Client: Which surface does this minibinder cover on the Agromyces PAS domain-containing protein?

Target: MMRITDLEPFKNVPFYLWVKDATGTYLWGSERMDRFAGGSVQGRTDADFGPAAESPETAATLEANDRHVLDSGEPLYTHEQIEGAGDVSVCKWPGELDGEPVTFGISFAVPGD

Starting binder: MKRKLNEYQIRFYRIILDPLDSWIRKLEEEIEYARRRKDKKEGERALRIYRALLKEAKEFKKWWKKVKKEYE

The predicted pose of the binder on its target:
């Protein structure tokens, strides 16, 4: 069974790596995720930090994609537009952490212009 | 220094390589398109951005290969 402490070796990856529970609450984020959020993402939602806090449409899209992954049990590869920050290329996939269903994700900035 | 990854960490490592490889392929594709538009200043700006991102992604793969070796 994967535990949250198993994520330690991935803390300092050079991109956005994260995990959310079934309610959309962040359980863990890479150091780059925490820096983007201005502090630990743990216990927060997309609506609590970054450009998504200023855009209900952005937060709703991110949450809908997380819901889709959990409901379908299939990974999602897509671009998500983050108002004010540009697009990200994202892979989200379902799994379990500490015995609970979660959505994992990895995000990359999409080059603009 | 030596520290083994457990079976769940190894599986997680493998999962994140697929999106990273897809991202690298996408960046290589975008670089190729930007090179073909070399007459435009837009192409030159895009090349700088895409090449920097590609370098970062490739450096992460090298870093992770080193980390995995240390944990085996």
């Amino acid at each position: 069974m994967m535990r949250i402490t198993d994520l330690e070796p991935f803390k300092n990856v050079p991109f956005y790596l994260w995990v959310k529970d079934a309610t959309g609450t962040y359980l863990w984020g890479s150091e780059r995720m925490d820096r983007f959020a201005g502090g630990s993402v743990q216990g927060r939602t997309d609506a609590d930090f970054g450009p998504a806090a200023e855009s209900p449409e952005t937060a709703a899209t991110l949450e809908a994609n997380d819901r889709h992954v959990l409901d379908s049990g299939e990974p999602l590869y897509t671009h998500e537009q983050i108002e004010g920050a540009g697009d990200v290329s994202v892979c989200k996939w379902p799994g379990e952490l500490d015995g609970e269903p979660v959505t994992f994700g990895i995000s990359f900035a999409v080059p603009g212009d | 220094m030596k520290r083994k990854l457990n079976e769940y960490q190894i599986r997680f490592y493998r999962i994140i390589l697929d999106p990273l490889d897809s991202w690298i392929r996408k960046l290589e594709e975008e670089i190729e398109y930007a090179r073909r538009r070399k007459d435009k200043k837009e192409g030159e700006r895009a090349l700088r951005i895409y090449r920097a991102l590609l370098k970062e992604a490739k450096e992460f793969k090298k870093w992770w290969k080193k980390v995995k070796k240390e944990y085996e």

Consultant: The site spans several strands, with adjoining loops and a helical stretch. All structures and outcomes here come from computation, not experiment. The starting binder, our initial reference, cannot be placed reliably on the target.

Client: Then its residues have no dependable contacts. Is a design with p.Gln9Met in helix 1 and p.Arg45Gln, p.Leu53Phe and p.Phe60Ile in helix 2 better, worse or tied?

Consultant: A predicted tie. Its placement remains uncertain.

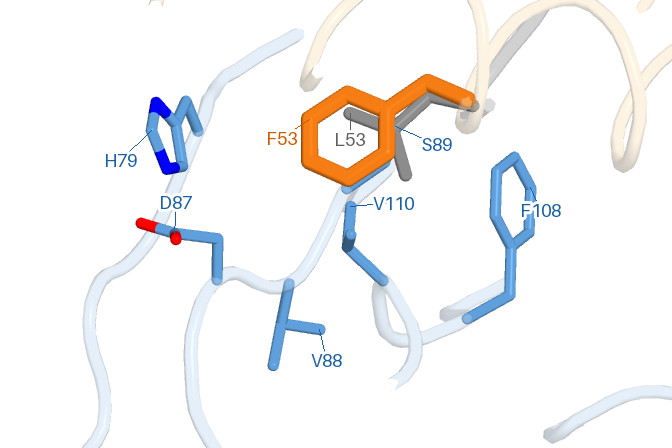
Replacement p.Leu53Phe near target Ser89, Phe108 and Val110, with the old binder overlaid on the new pose (old side chain gray, new orange, target blue). In every panel, a dashed line is a polar contact in that particular model; a bond that most other predictions lack is treated as absent in the text.

Client: What is the verdict on p.Gln9Asn alone?

Consultant: Neutral; predicted binding is flat. Shortening the amide side chain does not settle the pose.

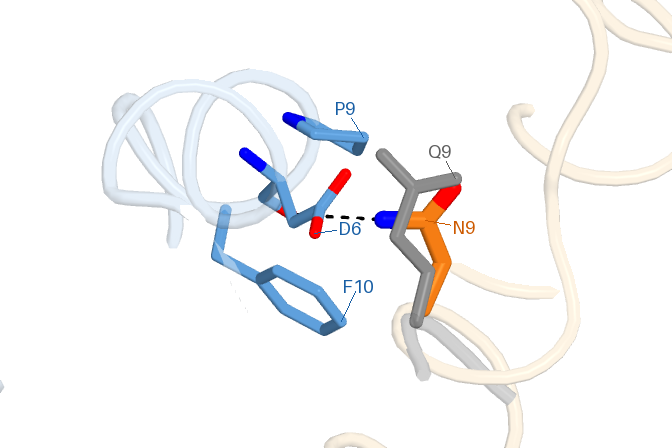
Replacement p.Gln9Asn near target Asp6, Pro9 and Phe10.

Client: Do p.Arg3Lys, in the opening loop, and p.Arg45Lys disrupt association?

Consultant: No, modelled association is about the same. Both keep their positive charge, and no clear binding mode emerges.

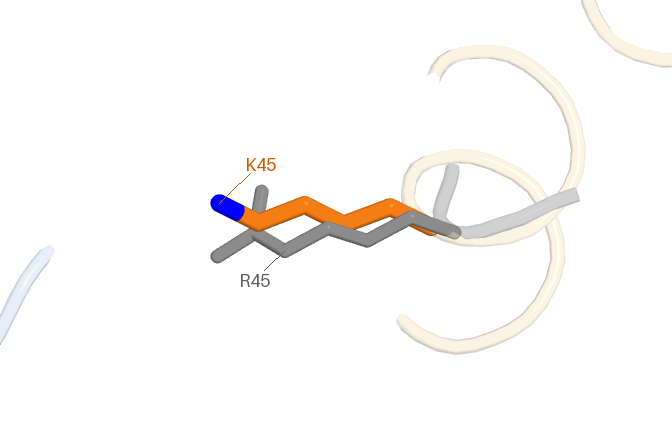
Replacement p.Arg45Lys, old binder overlaid on the new pose, with no target residue close enough to draw.

Client: Would p.Pro19Ile, in helix 1, be a step backward?

Consultant: No, a large predicted step forward, and the new reference. The binder now docks, with Ile19 against target Pro75, Tyr77, Cys91 and Trp93. Removing proline probably regularizes the helix, while isoleucine suits this hydrophobic patch.

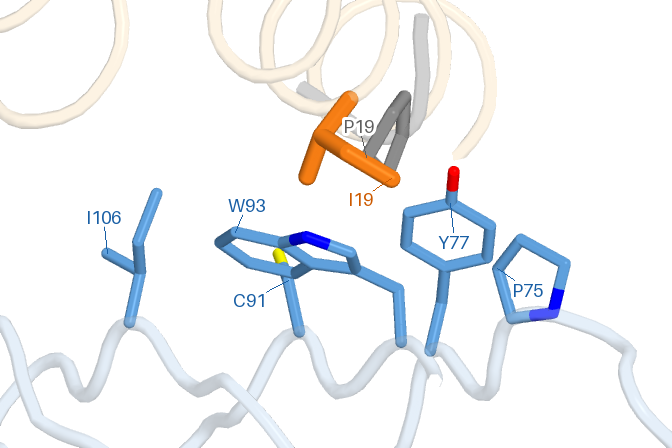
Replacement p.Pro19Ile near target Pro75, Tyr77, Cys91 and Trp93, old binder overlaid on the new pose.

Client: What would you anticipate from p.Arg45Ser, p.Glu59Ser, p.Phe60Leu and p.Tyr71Phe?

Consultant: In helix 2, Arg45 forms a salt bridge with target Asp113, Glu59 grazes Phe15, Phe60 contacts Val13, Phe15, Ile106 and Phe108, and Tyr71 meets Pro9. I expect a large decline. Both serines lack steady contacts, and Leu60 keeps only target Phe15 and Phe108, while Phe71 retains Pro9. Lost charge pairing and aromatic packing may both contribute.

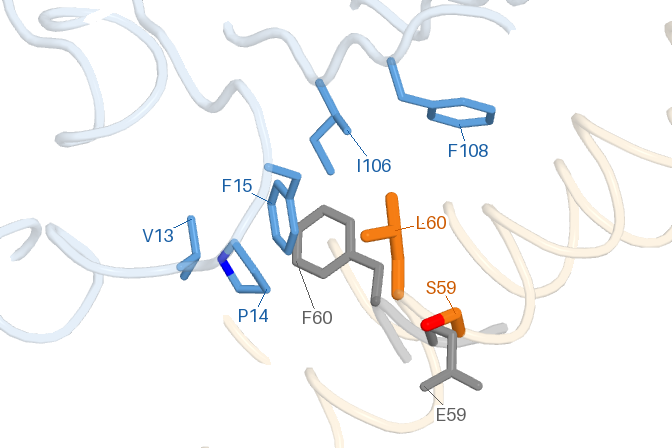
Replacements p.Phe60Leu and p.Glu59Ser near target Val13, Phe15, Ile106 and Phe108.

Client: Glu30, in helix 1, lies against target His79 and hydrogen-bonds to it. How would you tag p.Glu30Asp?

Consultant: Far worse, by prediction. Asp30 has no steady contact, and binder Trp23 also leaves target His79. The shorter acid apparently reaches poorly in this setting.

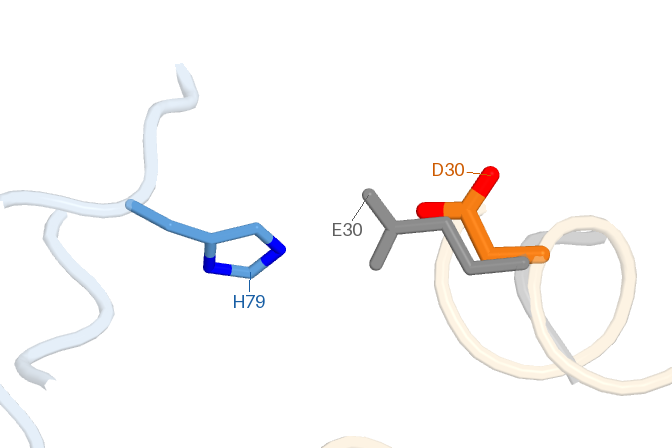
Replacement p.Glu30Asp near target His79.

Client: What verdict do p.Trp23Lys, p.Lys26Ile, p.Phe60Tyr and p.Tyr71Arg receive?

Consultant: In helix 1, Trp23 covers target Tyr77, His79, Ser89, Cys91 and Phe108, and Lys26 meets Tyr77; binder Phe60 and Tyr71 sit as before. Favourable: predicted binding rises, making this the reference. Lys23 hydrogen-bonds to target Ser89 and retains Tyr77, Cys91 and Phe108. Ile26 keeps target Tyr77, Tyr60 loses only Val13, and Arg71 keeps Pro9. Lysine's greasy stem and polar tip may suit this mixed surface, but no replacement is isolated.

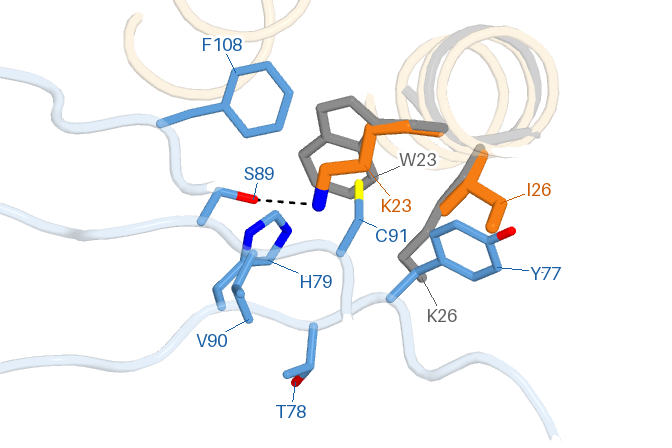
Replacements p.Trp23Lys and p.Lys26Ile near target Tyr77, Ser89, Cys91 and Phe108.

Client: Tyr50, in helix 2, rests on target His79. Does p.Tyr50Phe disrupt association?

Consultant: No, computed association is essentially unaffected. Phe50 keeps that contact, suggesting the hydroxyl is dispensable. A tie leaves the reference unchanged.

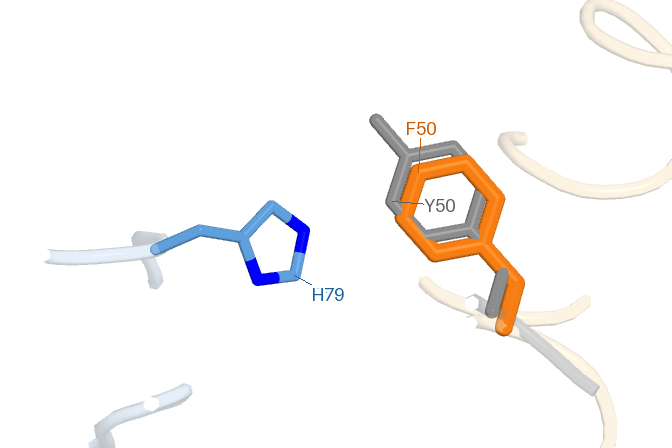
Replacement p.Tyr50Phe near target His79.

Client: In helix 2, Glu56 touches target Phe108 and Trp63 touches target Pro14. Are p.Glu56Gln and p.Trp63Asp a step backward?

Consultant: No, a predicted step forward, which becomes the reference. Both contacts persist, and Gln56 and Tyr60 gain hydrogen bonds to the target backbone at Ala109 and Ser107, respectively. Glutamine can donate a hydrogen bond where glutamate cannot, which may help, though either replacement could be responsible.

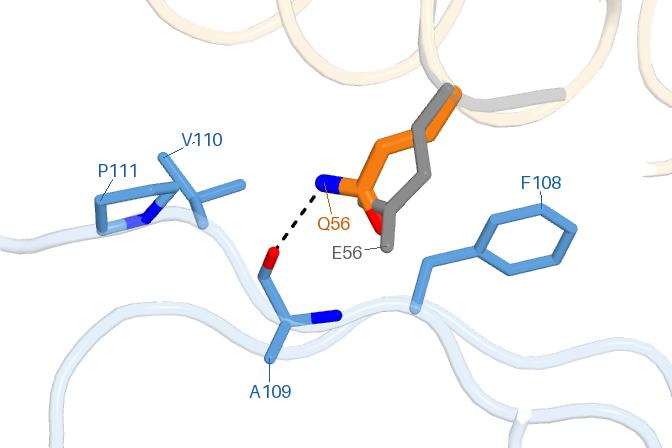
Replacement p.Glu56Gln near target Phe108 and Ala109.

Client: What do you expect from p.Phe12Leu, p.Ser22Asn, p.Ala57Leu and p.Tyr60Ile?

Consultant: In helix 1, Phe12 nestles among target Met2, Leu7, Phe10 and Phe104, and Ser22 meets Tyr77. Ala57 touches target Phe108, as does Tyr60, which also reaches Phe15, Ile106 and Ser107. The prediction is a steep decline. Leu12 trades target Leu7 for Trp93, Asn22 only brushes Tyr77, Leu57 keeps Phe108, and Ile60 loses Ile106 and the Ser107 bond. Removing the aromatic rings plausibly loosens the fit.

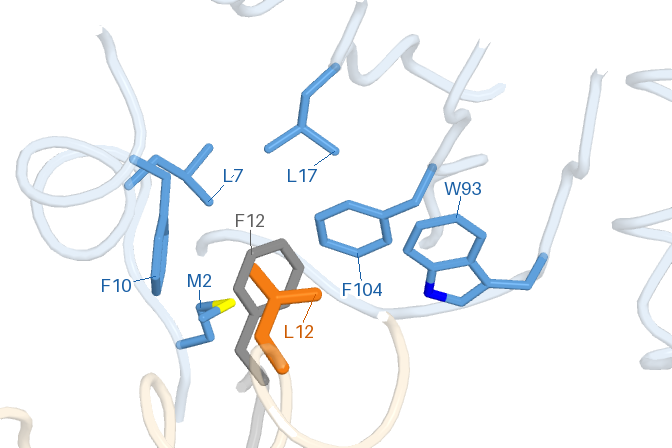
Replacement p.Phe12Leu near target Met2, Leu7, Phe10 and Phe104.

Client: Better, worse or tied for p.Leu5Ile, p.Arg45Tyr, p.Ile49Met and p.Asp63Ser?

Consultant: Binder loop residue Leu5 contacts target Pro9. In helix 2, Arg45 now skims target Asp87, Ile49 skims Val110, and Asp63 meets Pro14. Far worse, as modelled. Ile5 and Tyr45 lack steady contacts, Met49 meets target Asp87, and Ser63 keeps Pro14. Binder Gln9 also leaves target Pro9, so uncovering that proline may matter.

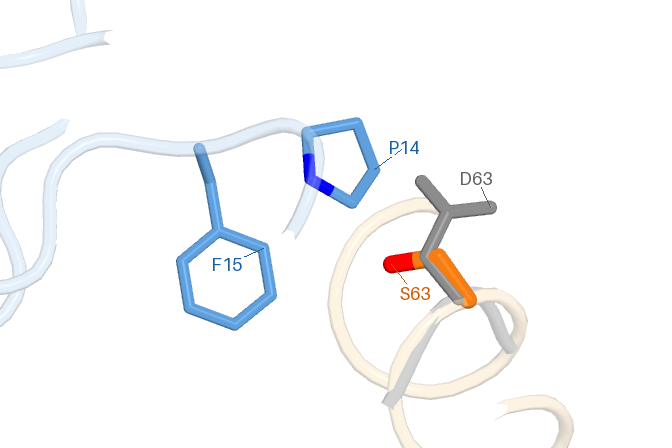
Replacement p.Asp63Ser near target Pro14 and Phe15.

Client: With Ser22 on target Tyr77 and Glu30 bonded to target His79, what is the verdict on p.Ser22Thr plus p.Glu30Asp?

Consultant: Neutral; predicted binding holds level. Thr22 keeps its contact, and this time Asp30 keeps the hydrogen bond. Aspartate's cost seems to depend on its surroundings, which now include binder Thr22 and Lys23.

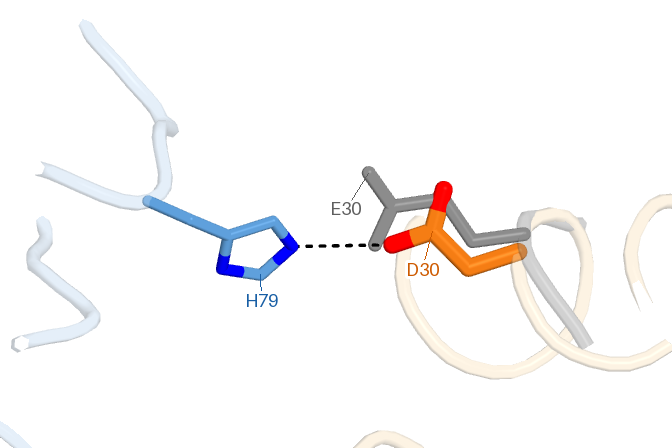
Replacement p.Glu30Asp beside target His79.

Client: Leu27, in helix 1, only grazes target His79. Does p.Leu27Glu disrupt association?

Consultant: Yes, predicted association weakens. Glu27 still grazes the histidine, but binder Glu30 loses its hold there, and Leu20 leaves target Ile106. Repulsion between the neighbouring glutamates is a possible cause.

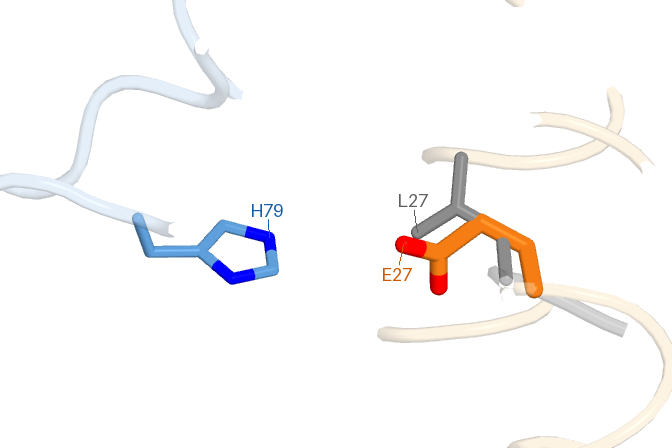
Replacement p.Leu27Glu near target His79.

Client: Would p.Leu5Asn, p.Gln9Glu, p.Ala57Glu and p.Tyr60Trp be a step backward?

Consultant: Gln9 contacts target Asp6, Pro9 and Phe10, hydrogen-bonding to the Asp6 backbone; binder Leu5, Ala57 and Tyr60 sit as described. Yes, predicted binding worsens greatly. Asn5 merely brushes target Asp6, Glu9 keeps only Pro9, Glu57 loses steady contact, and Trp60 shifts to Phe10, Val13, Pro14 and Phe15. Acids beside target Asp6 and Phe108, and an oversized ring, could each be unwelcome.

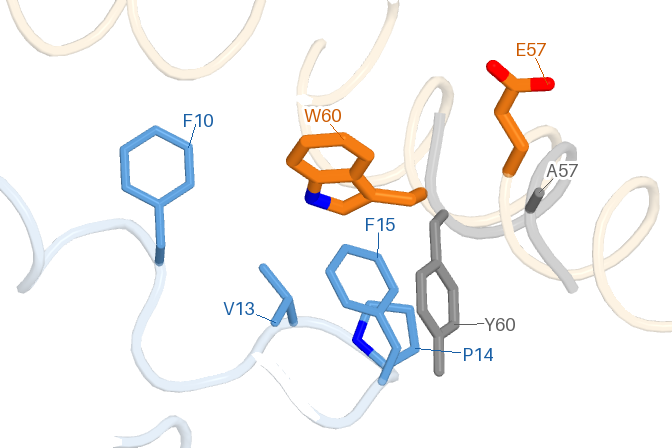
Replacements p.Tyr60Trp and p.Ala57Glu with target Phe10, Val13, Pro14 and Phe15, old binder overlaid on the new pose.

Client: Arg48, in helix 2, forms a salt bridge with target Asp113. What would you anticipate from p.Arg48Trp?

Consultant: Essentially no predicted change. Trp48 lies against target Pro111 and Gly112, perhaps offsetting the lost bridge.

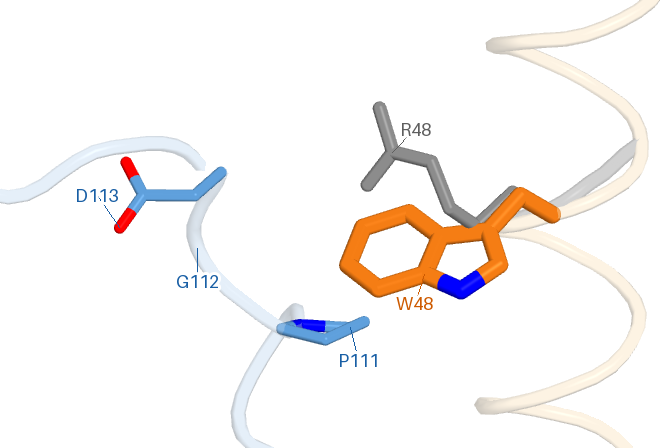
Replacement p.Arg48Trp near target Pro111, Gly112 and Asp113.

Client: Tyr50 still rests on target His79. How would you tag p.Tyr50Phe against this reference?

Consultant: A computed tie. Phe50 preserves the contact, so the ring again seems sufficient.

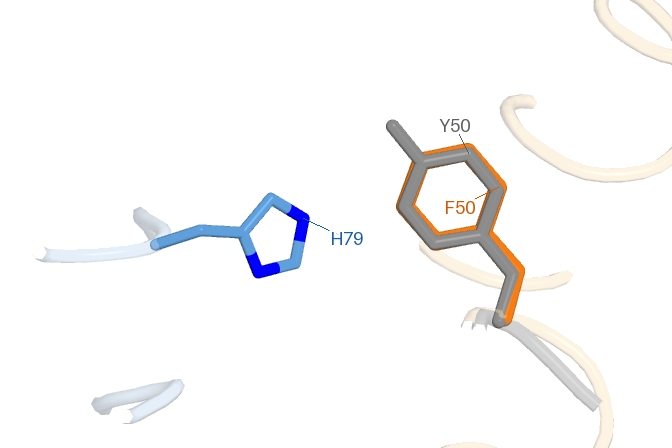
Replacement p.Tyr50Phe beside target His79.

Client: Which design is best overall?

Consultant: The one carrying p.Pro19Ile, p.Trp23Lys, p.Lys26Ile, p.Glu56Gln, p.Phe60Tyr, p.Trp63Asp and p.Tyr71Arg. It has a confidently modelled interface and far better predicted binding than the start.

Its sequence: MKRKLNEYQIRFYRIILDILDSKIRILEEEIEYARRRKDKKEGERALRIYRALLKQAKEYKKDWKKVKKERE

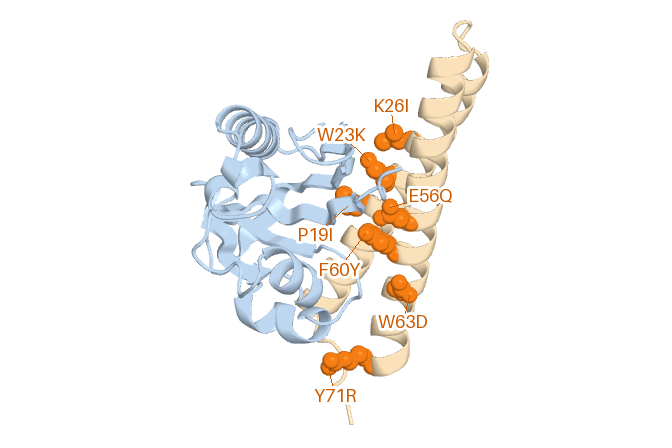
The whole final complex, target pale blue and binder pale orange, with side chains that differ from the start as orange spheres.

Client: So what does this target want from a binder?

Consultant: The predictions favor a hydrophobic face on helix 1, most clearly isoleucine rather than proline at 19, against target Tyr77 and Trp93. Evidence from combined replacements supports Phe12 by target Phe10, Leu5 and Gln9 at Pro9, Ala57 on Phe108, and Tyr60 across Phe15, Ile106 and Phe108. Around this packing, they favor hydrogen bonds from binder Lys23, Glu30 and Gln56 to target Ser89, His79 and the Ala109 backbone, respectively.

Binder position 48 tolerates tryptophan, and 50 tolerates phenylalanine. Avoid glutamate at 27, and treat aspartate at 30 as dependent on context. Less certainly, because they come bundled with other changes, avoid acids at 9 and 57, leucine at 12, and leucine, isoleucine or tryptophan at 60.